# Tuning a minibinder for a DUF3813 protein

The target is a DUF3813 domain-containing protein from Aneurinibacillus.

Target sequence: MRNQLVQDAQQSLNNAFQAVSQLEGTPNEKQVMNSARNAMEHARRAIEQVRSHGEEQTVDEMERQIEQLQARFESAQDDSAKHIN

Starting binder: SEEALKKLKAMSPEELKKNSREIMDFLSDQLSAVAKLMASGGEEAEELEKIAQEIQQIQQRVFLALAQ

Predicted starting complex, target first:
């Protein structure tokens, strides 16, 4: 049970990582931006499932990873706004 | 970086757990570099995908070691 939740959350993180990386390569695409936002939101929910089972060290590291992705997402949005201008 | 990945693959769960922050930061940097190269559309995409999978497998081992 615990290992499956950790695996599911890590898969969600991997999906979010790929979606944010795609956004960084194509920052003007609204569908790509929405996909990255949705993938990160999904990963956050999966991480909360891991937290509910008391895996604090794993959750702390997963949250560090999702916060790094959030920063990259915000940076890609800034680059898109500057590119349009 | 292939030599560094070999070292990480050989690490025990205890070693991964003790050094998890540094290992995860390194793996994230490597995965970002691979993703950037894959986005450039080179013909080496299949090899880059394999490297990305190896990095993600090590990340999984770190998360599972932290969960134990």
């Amino acid at each position: 049970m615990r290992n499956q939740l950790v695996q599911d959350a890590q898969q969600s993180l991997n999906n979010a990582f790929q979606a944010v990386s795609q956004l960084e390569g194509t920052p003007n695409e609204k569908q790509v931006m929405n996909s990255a936002r949705n993938a990160m939101e999904h990963a956050r929910r999966a991480i909360e499932q891991v937290r509910s089972h008391g895996e604090e060290q794993t959750v702390d590291e997963m949250e560090r990873q999702i916060e790094q992705l959030q920063a990259r997402f915000e940076s890609a949005q800034d680059d898109s706004a500057k590119h349009i201008n | 970086s292939e030599e560094a990945l070999k070292k990480l693959k050989a690490m025990s769960p205890e070693e991964l757990k003790k050094n998890s922050r540094e290992i995860m930061d390194f793996l994230s940097d490597q995965l970002s570099a691979v993703a950037k190269l894959m986005a450039s559309g080179g013909e080496e995409a299949e090899e880059l995908e394999k490297i990305a999978q190896e990095i993600q497998q090590i990340q999984q081992r770190v998360f599972l070691a932290l969960a134990q």

All structures and binding changes here are computational predictions, not measurements.

## Around target Glu61 and Gln65

The first mutant pairs M24Y with L66Y, and in terms of predicted binding it is a large step backward from its parent, the starting design. Binder Met24, on helix 2, originally rests against target Glu61 and Gln65, while binder Leu66, on helix 3, covers target Gln57, Thr58 and Glu61. The mutant cannot be placed reliably on the target. The aromatic rings may be too bulky, though neither can be blamed alone.

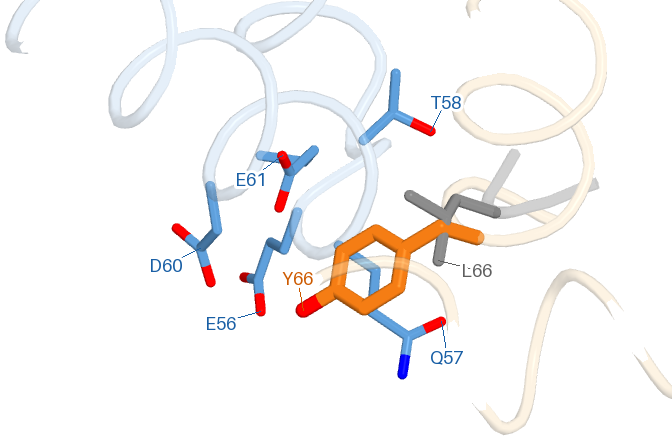
L66Y laid onto the parent's pose near target Gln57, Thr58 and Glu61, with the old side chain gray, the new one orange and target residues blue. In every panel, a dashed line is a polar contact in that particular model; the description keeps to bonds found in a majority of the models.

Under S28E and A67M, modelled binding is worse. Binder Glu28 keeps serine's hydrogen bond to target Gln65 and reaches Phe17, but brings its negative charge near target Glu61. Binder Met67 touches target Asn3, Val6 and Glu55, while alanine's backbone hydrogen bond to Thr58 disappears. Repulsion or the lost bond may outweigh the added contacts, and the parent stays.

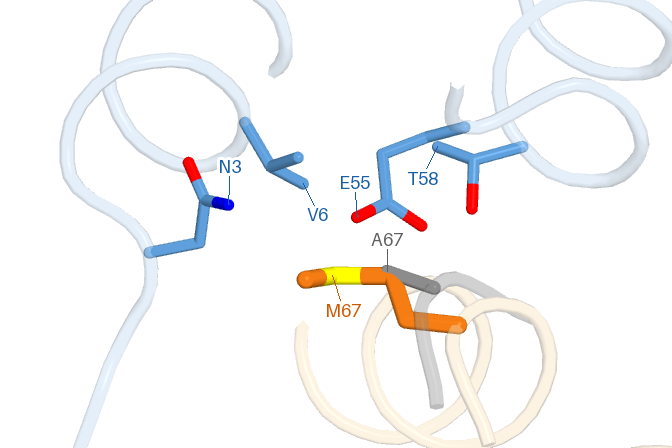
A67M beside target Asn3, Val6, Glu55 and Thr58.

## Helix 2 along target Phe17 and Ser21

If the binder takes on S28D and L31P, its engagement with the target is expected to be severely impaired. In the parent, Ser28 bonds to target Gln65 and Leu31 lies against target Phe17; the mutant has no dependable bound arrangement. Proline lacks the backbone hydrogen that a helix needs, and aspartate could repel target Glu61, so either might be responsible.

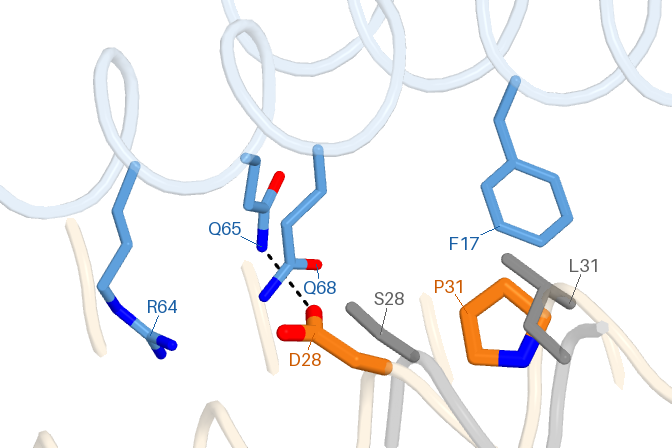
S28D and L31P with target Phe17, Arg64, Gln65 and Gln68.

In terms of computed binding, the combination S32A, A35R, E49K and L64Q is a major setback. No trustworthy complex emerges, so the clues come from the parent. Alanine cannot keep binder Ser32's hydrogen bond to target Arg72, and glutamine makes polar the spot where binder Leu64 meets target Asn3 and Val6. Arginine may crowd the space where binder Ala35 grazes target Ser21. Binder Glu49 has no stable contact to lose.

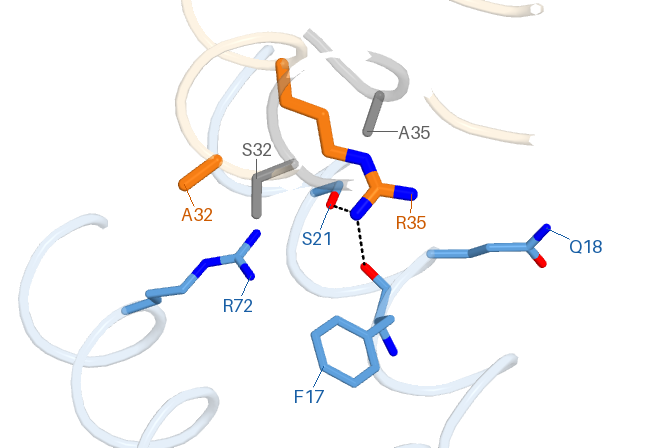
A35R and S32A near target Phe17, Gln18, Ser21 and Arg72.

Under A39N, predicted binding is better. Binder Ala39 makes no lasting contact, whereas asparagine hydrogen bonds to the backbone of target Ser21. Its longer, polar side chain seems to extend the interface along helix 2. Because the mutation comes alone, it earns the credit, and this mutant becomes the parent.

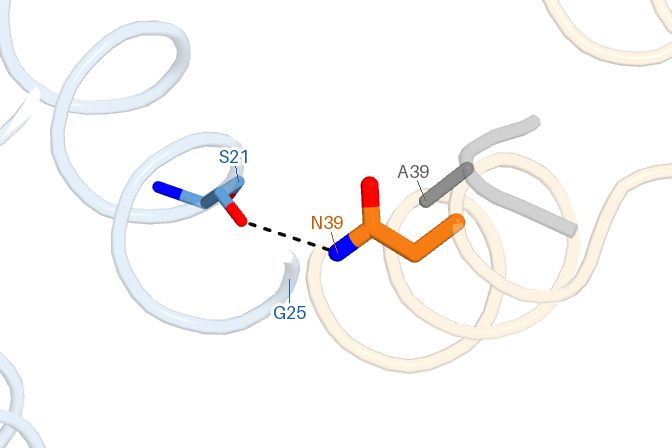
A39N beside target Ser21 and Gly25.

With S28T and L31Y, the binder's engagement is expected to be enhanced. Binder Thr28 trades serine's hydrogen bond to target Gln65 for contact with Phe17, whose ring plausibly suits threonine's extra methyl group. Binder Tyr31 spans target Asn14 and Phe17. Nearby, binder Ala35 settles against target Gln18, and Asn39 moves its hydrogen bonding from target Ser21 to Gln18. Both mutations carry forward, their separate contributions unknown.

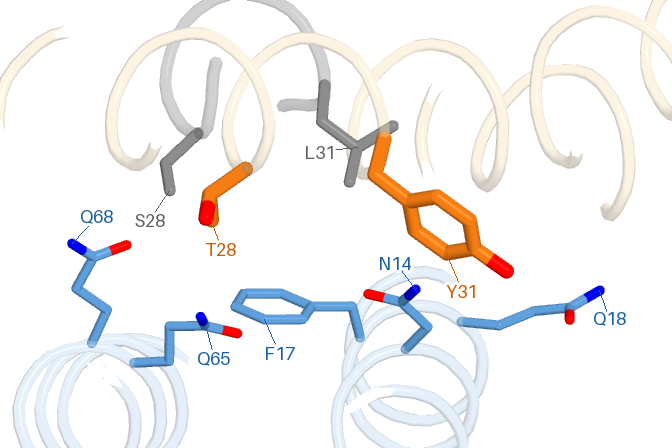
S28T and L31Y with target Asn14, Phe17, Gln18 and Gln65.

## Across the face of helices 2 and 3

For predicted binding, the set D25E, Q60I, F63A and L66N is a long step back from the parent. The binder shifts to a different pose. Its Phe63 had nestled among target Val6, Gln10, Thr58, Glu61 and Met62, but Ala63 sits by target Gln22. The salt bridge from binder Asp25 to target Arg64 is gone, Ile60 meets target Asn15 and Gln18, and Asn66 only brushes target Glu29. Removing the large side chain at 63 may release an anchor, although the other mutations could contribute.

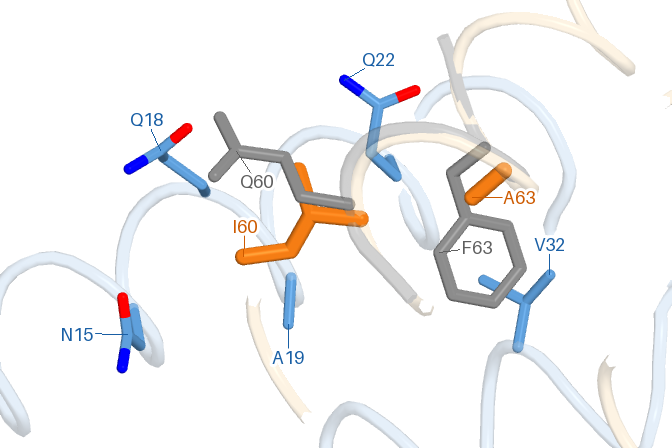
F63A and Q60I, with the parent laid onto the new pose, near target Asn15, Gln18 and Gln22.

Under S32I and A67S, computed binding improves. Binder Ile32 gives up serine's hydrogen bond to target Arg72 and leans on both Arg72 and Phe17, while binder Tyr31 loses touch with that ring. Binder Ser67, like the alanine before it, only skims target Glu55. The contacts suggest that nonpolar packing at 32 drives the gain, but neither mutation is tested alone. Both join the parent.

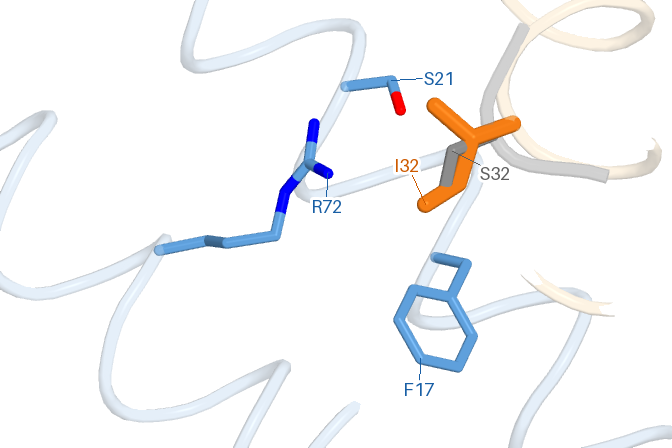
S32I beside target Phe17, Ser21 and Arg72.

If the binder adopts M38Y, its engagement is predicted to be roughly preserved. Binder Met38 scarcely reaches target Gln18, and tyrosine finds no steady partner. A ring at this peripheral position apparently adds little, so the parent keeps methionine.

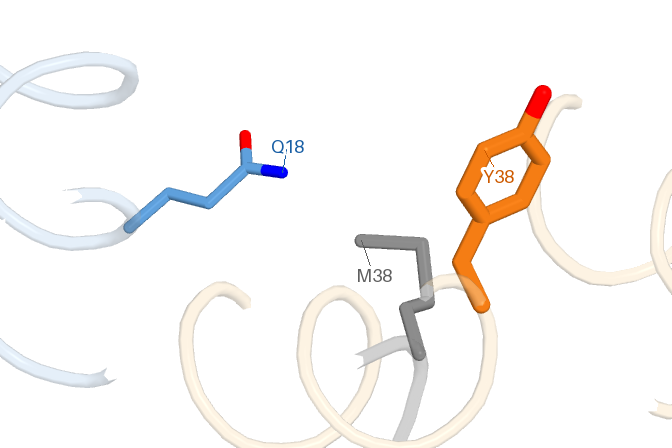
M38Y near target Gln18.

In terms of modelled binding, Y31L, E46K, Q60V and F63L together are an improvement over the parent. Binder Leu31 regains target Phe17 while holding Asn14, and binder Val60 covers target Gln7 and Gln10, where glutamine met only Gln7. Binder Leu63 keeps phenylalanine's neighbors and adds a backbone hydrogen bond to target Thr58. Binder position 46 still has no stable contact. Elsewhere, binder Gln56 now meets target Gln11, and Gln59 bonds to target Gln10. Compact aliphatic side chains may let helix 3 seat more closely, and the whole set is retained.

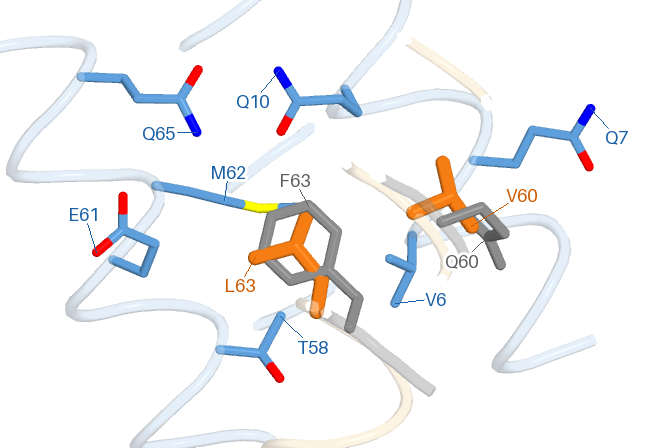
F63L and Q60V among target Val6, Gln7, Gln10, Thr58, Glu61 and Met62.

Under A35L and K36R, predicted binding is essentially unaffected. Binder Leu35 adds target Phe17 to alanine's contact with Gln18. Binder Arg36, replacing a loosely engaged lysine, forms a salt bridge with target Glu24 but also approaches positively charged Arg72. Meanwhile, some contacts with target Gln22 and Glu61 lapse. Gains and losses appear to cancel, and the parent is unchanged.

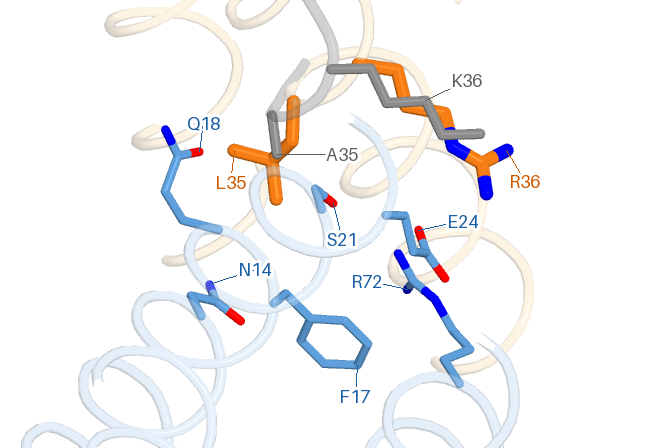
A35L and K36R with target Phe17, Gln18, Glu24 and Arg72.

If the binder acquires L31E and L66N, its engagement is expected to be greatly impaired. Binder Glu31 still touches target Phe17 but loses Asn14, and binder Asn66 meets target Gln57 in place of Glu61. Both mutations replace leucine with a group that prefers water. Burying a charge against an aromatic ring is probably costly, though its share of the loss is uncertain.

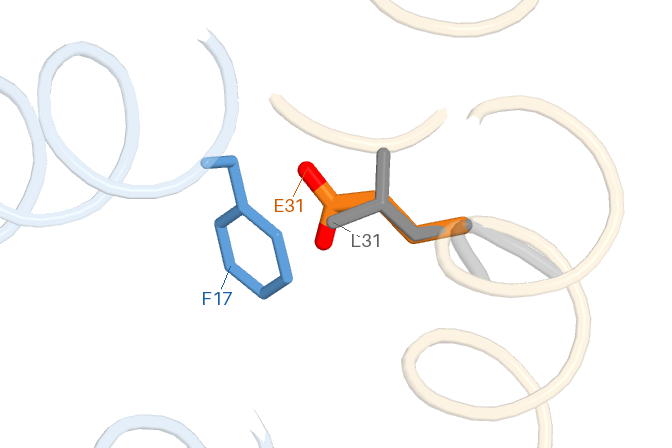
L31E, with the parent laid onto the new pose, beside target Phe17.

## Helix 3 along target Gln7 to Asn14

In terms of predicted binding, Q56P is a step backward. Binder Gln56 rests against target Gln11, whereas proline hardly reaches Gln11 or Asn14. Binder Val60 also loses target Gln10, and Asn39 loses target Gln22. Such distant effects suggest that proline distorts helix 3 and alters how the binder sits.

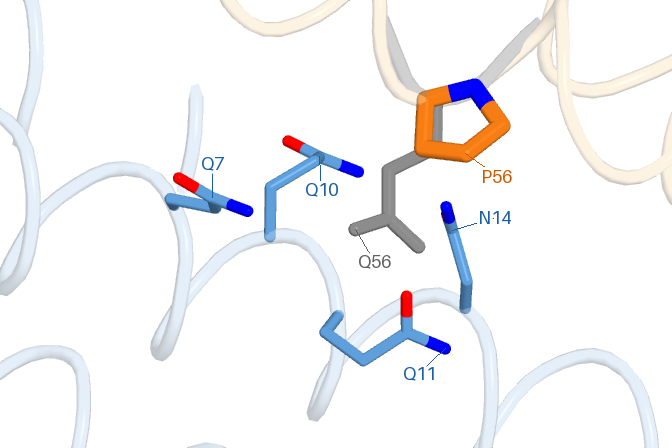
Q56P near target Gln7, Gln10, Gln11 and Asn14.

Under R21F and Q59M, computed binding is weaker. Binder Phe21 stays against target Arg64 and removes a close pairing of positive charges. Binder Met59 still touches target Gln10, but cannot reproduce glutamine's hydrogen bonds to Gln10 and Asn14. Those bonds between amides may be worth more than the relief from repulsion.

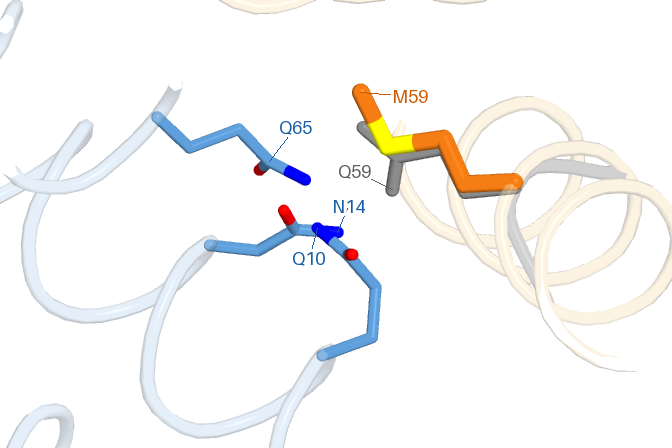
Q59M beside target Gln10, Asn14 and Gln65.

With K17S and V60A, the binder's engagement is predicted to be impaired. Binder Lys17 has only a glancing contact with target Gln57, which serine drops. Binder Ala60 keeps target Gln10 but no longer reaches Gln7. Some contacts form elsewhere, yet binder Thr28, Leu31 and Ala35 lose target Phe17, Asn14 and Gln18, respectively. Valine's bulk may help hold both helices in position.

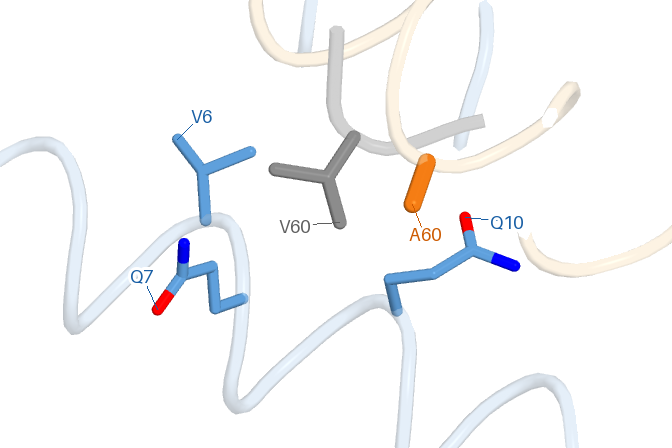
V60A with target Val6, Gln7 and Gln10.

## The flanks of helix 2 and the surface around target Gln10

For modelled binding, the combination R21K, E22T, N39G and Q59N falls far behind the parent. No convincing complex is found. Glycine removes the side chain that meets target Gln22 and tends to loosen helices, while asparagine may be too short to keep binder Gln59's hydrogen bonds. Binder Lys21 conserves its charge and Glu22 has no steady contact, making those mutations less obvious suspects.

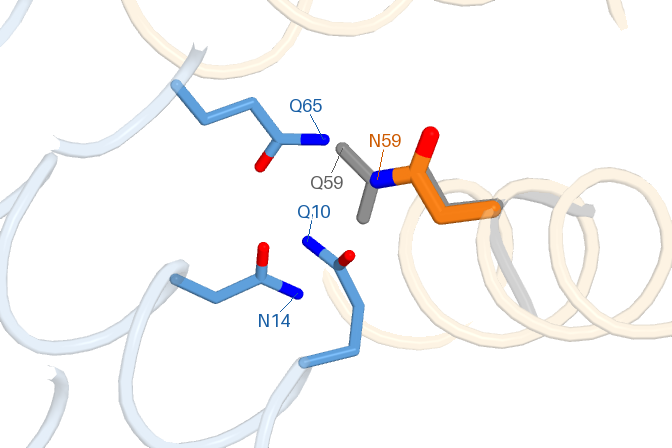
Q59N near target Gln10, Asn14 and Gln65.

If the binder takes on R21E, T28S, N39Q and L63Q, its engagement is expected to suffer badly. Again the bound arrangement is unresolved. Binder Glu21 could in principle attract target Arg64, but Ser28 drops a methyl group near target Phe17, Gln39 lengthens the side chain at target Gln22, and Gln63 brings a polar amide to the site lined by target Val6 and Met62. The change at 63 is a plausible cause, though it is not isolated.

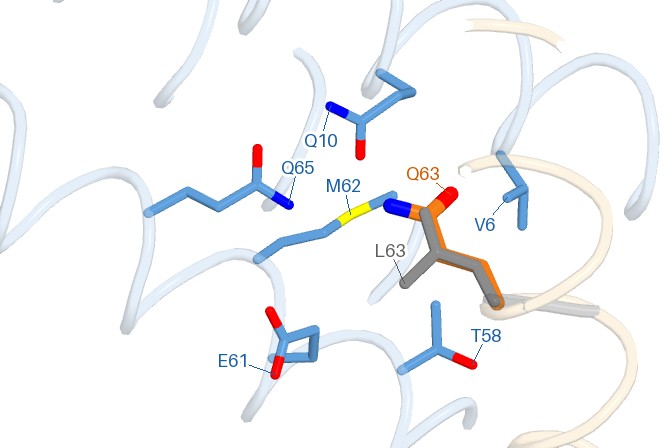
L63Q laid onto the parent's pose among target Val6, Gln10, Thr58, Glu61 and Met62.

## The whole interface

The best design carries S28T, S32I, A39N, E46K, Q60V, F63L and A67S, with position 31 back at leucine. It is predicted to bind far better than the starting design, through a confidently modelled interface.

Final binder: SEEALKKLKAMSPEELKKNSREIMDFLTDQLIAVAKLMNSGGEEAKELEKIAQEIQQIQVRVLLALSQ

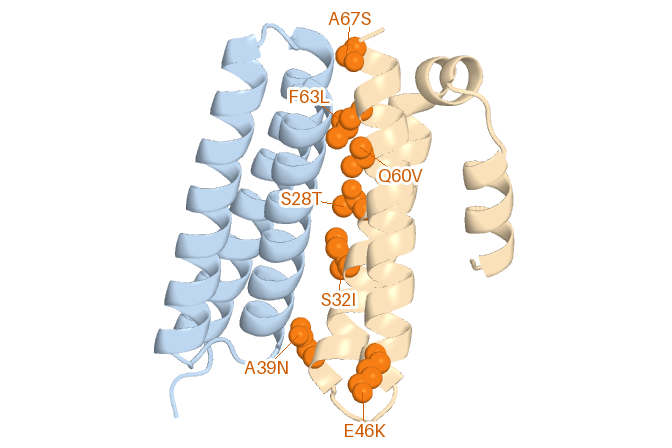
The final complex, with the target pale blue, the binder pale orange and side chains that differ from the start as orange spheres.

On binder helix 2, the predictions favor uncharged side chains with nonpolar surface around target Phe17, supplied by Thr28, Leu31 and Ile32. They also favor asparagine at binder position 39, which ends up against target Gln22. The salt bridge from binder Asp25 to target Arg64 persists in the best design.

On helix 3, they favor a sizable hydrophobic residue such as leucine at 63, between target Val6 and Met62, and valine at 60, against target Gln7 and Gln10. Glutamines at binder positions 56 and 59 suit the amides of target Gln10, Gln11 and Asn14.

The predictions argue against proline in either helix, acidic residues at binder positions 28 and 31, small or polar residues at 63, and tyrosine or asparagine at 66. Most of these cautions come from mutants with several changes, so each remains an inference about its position.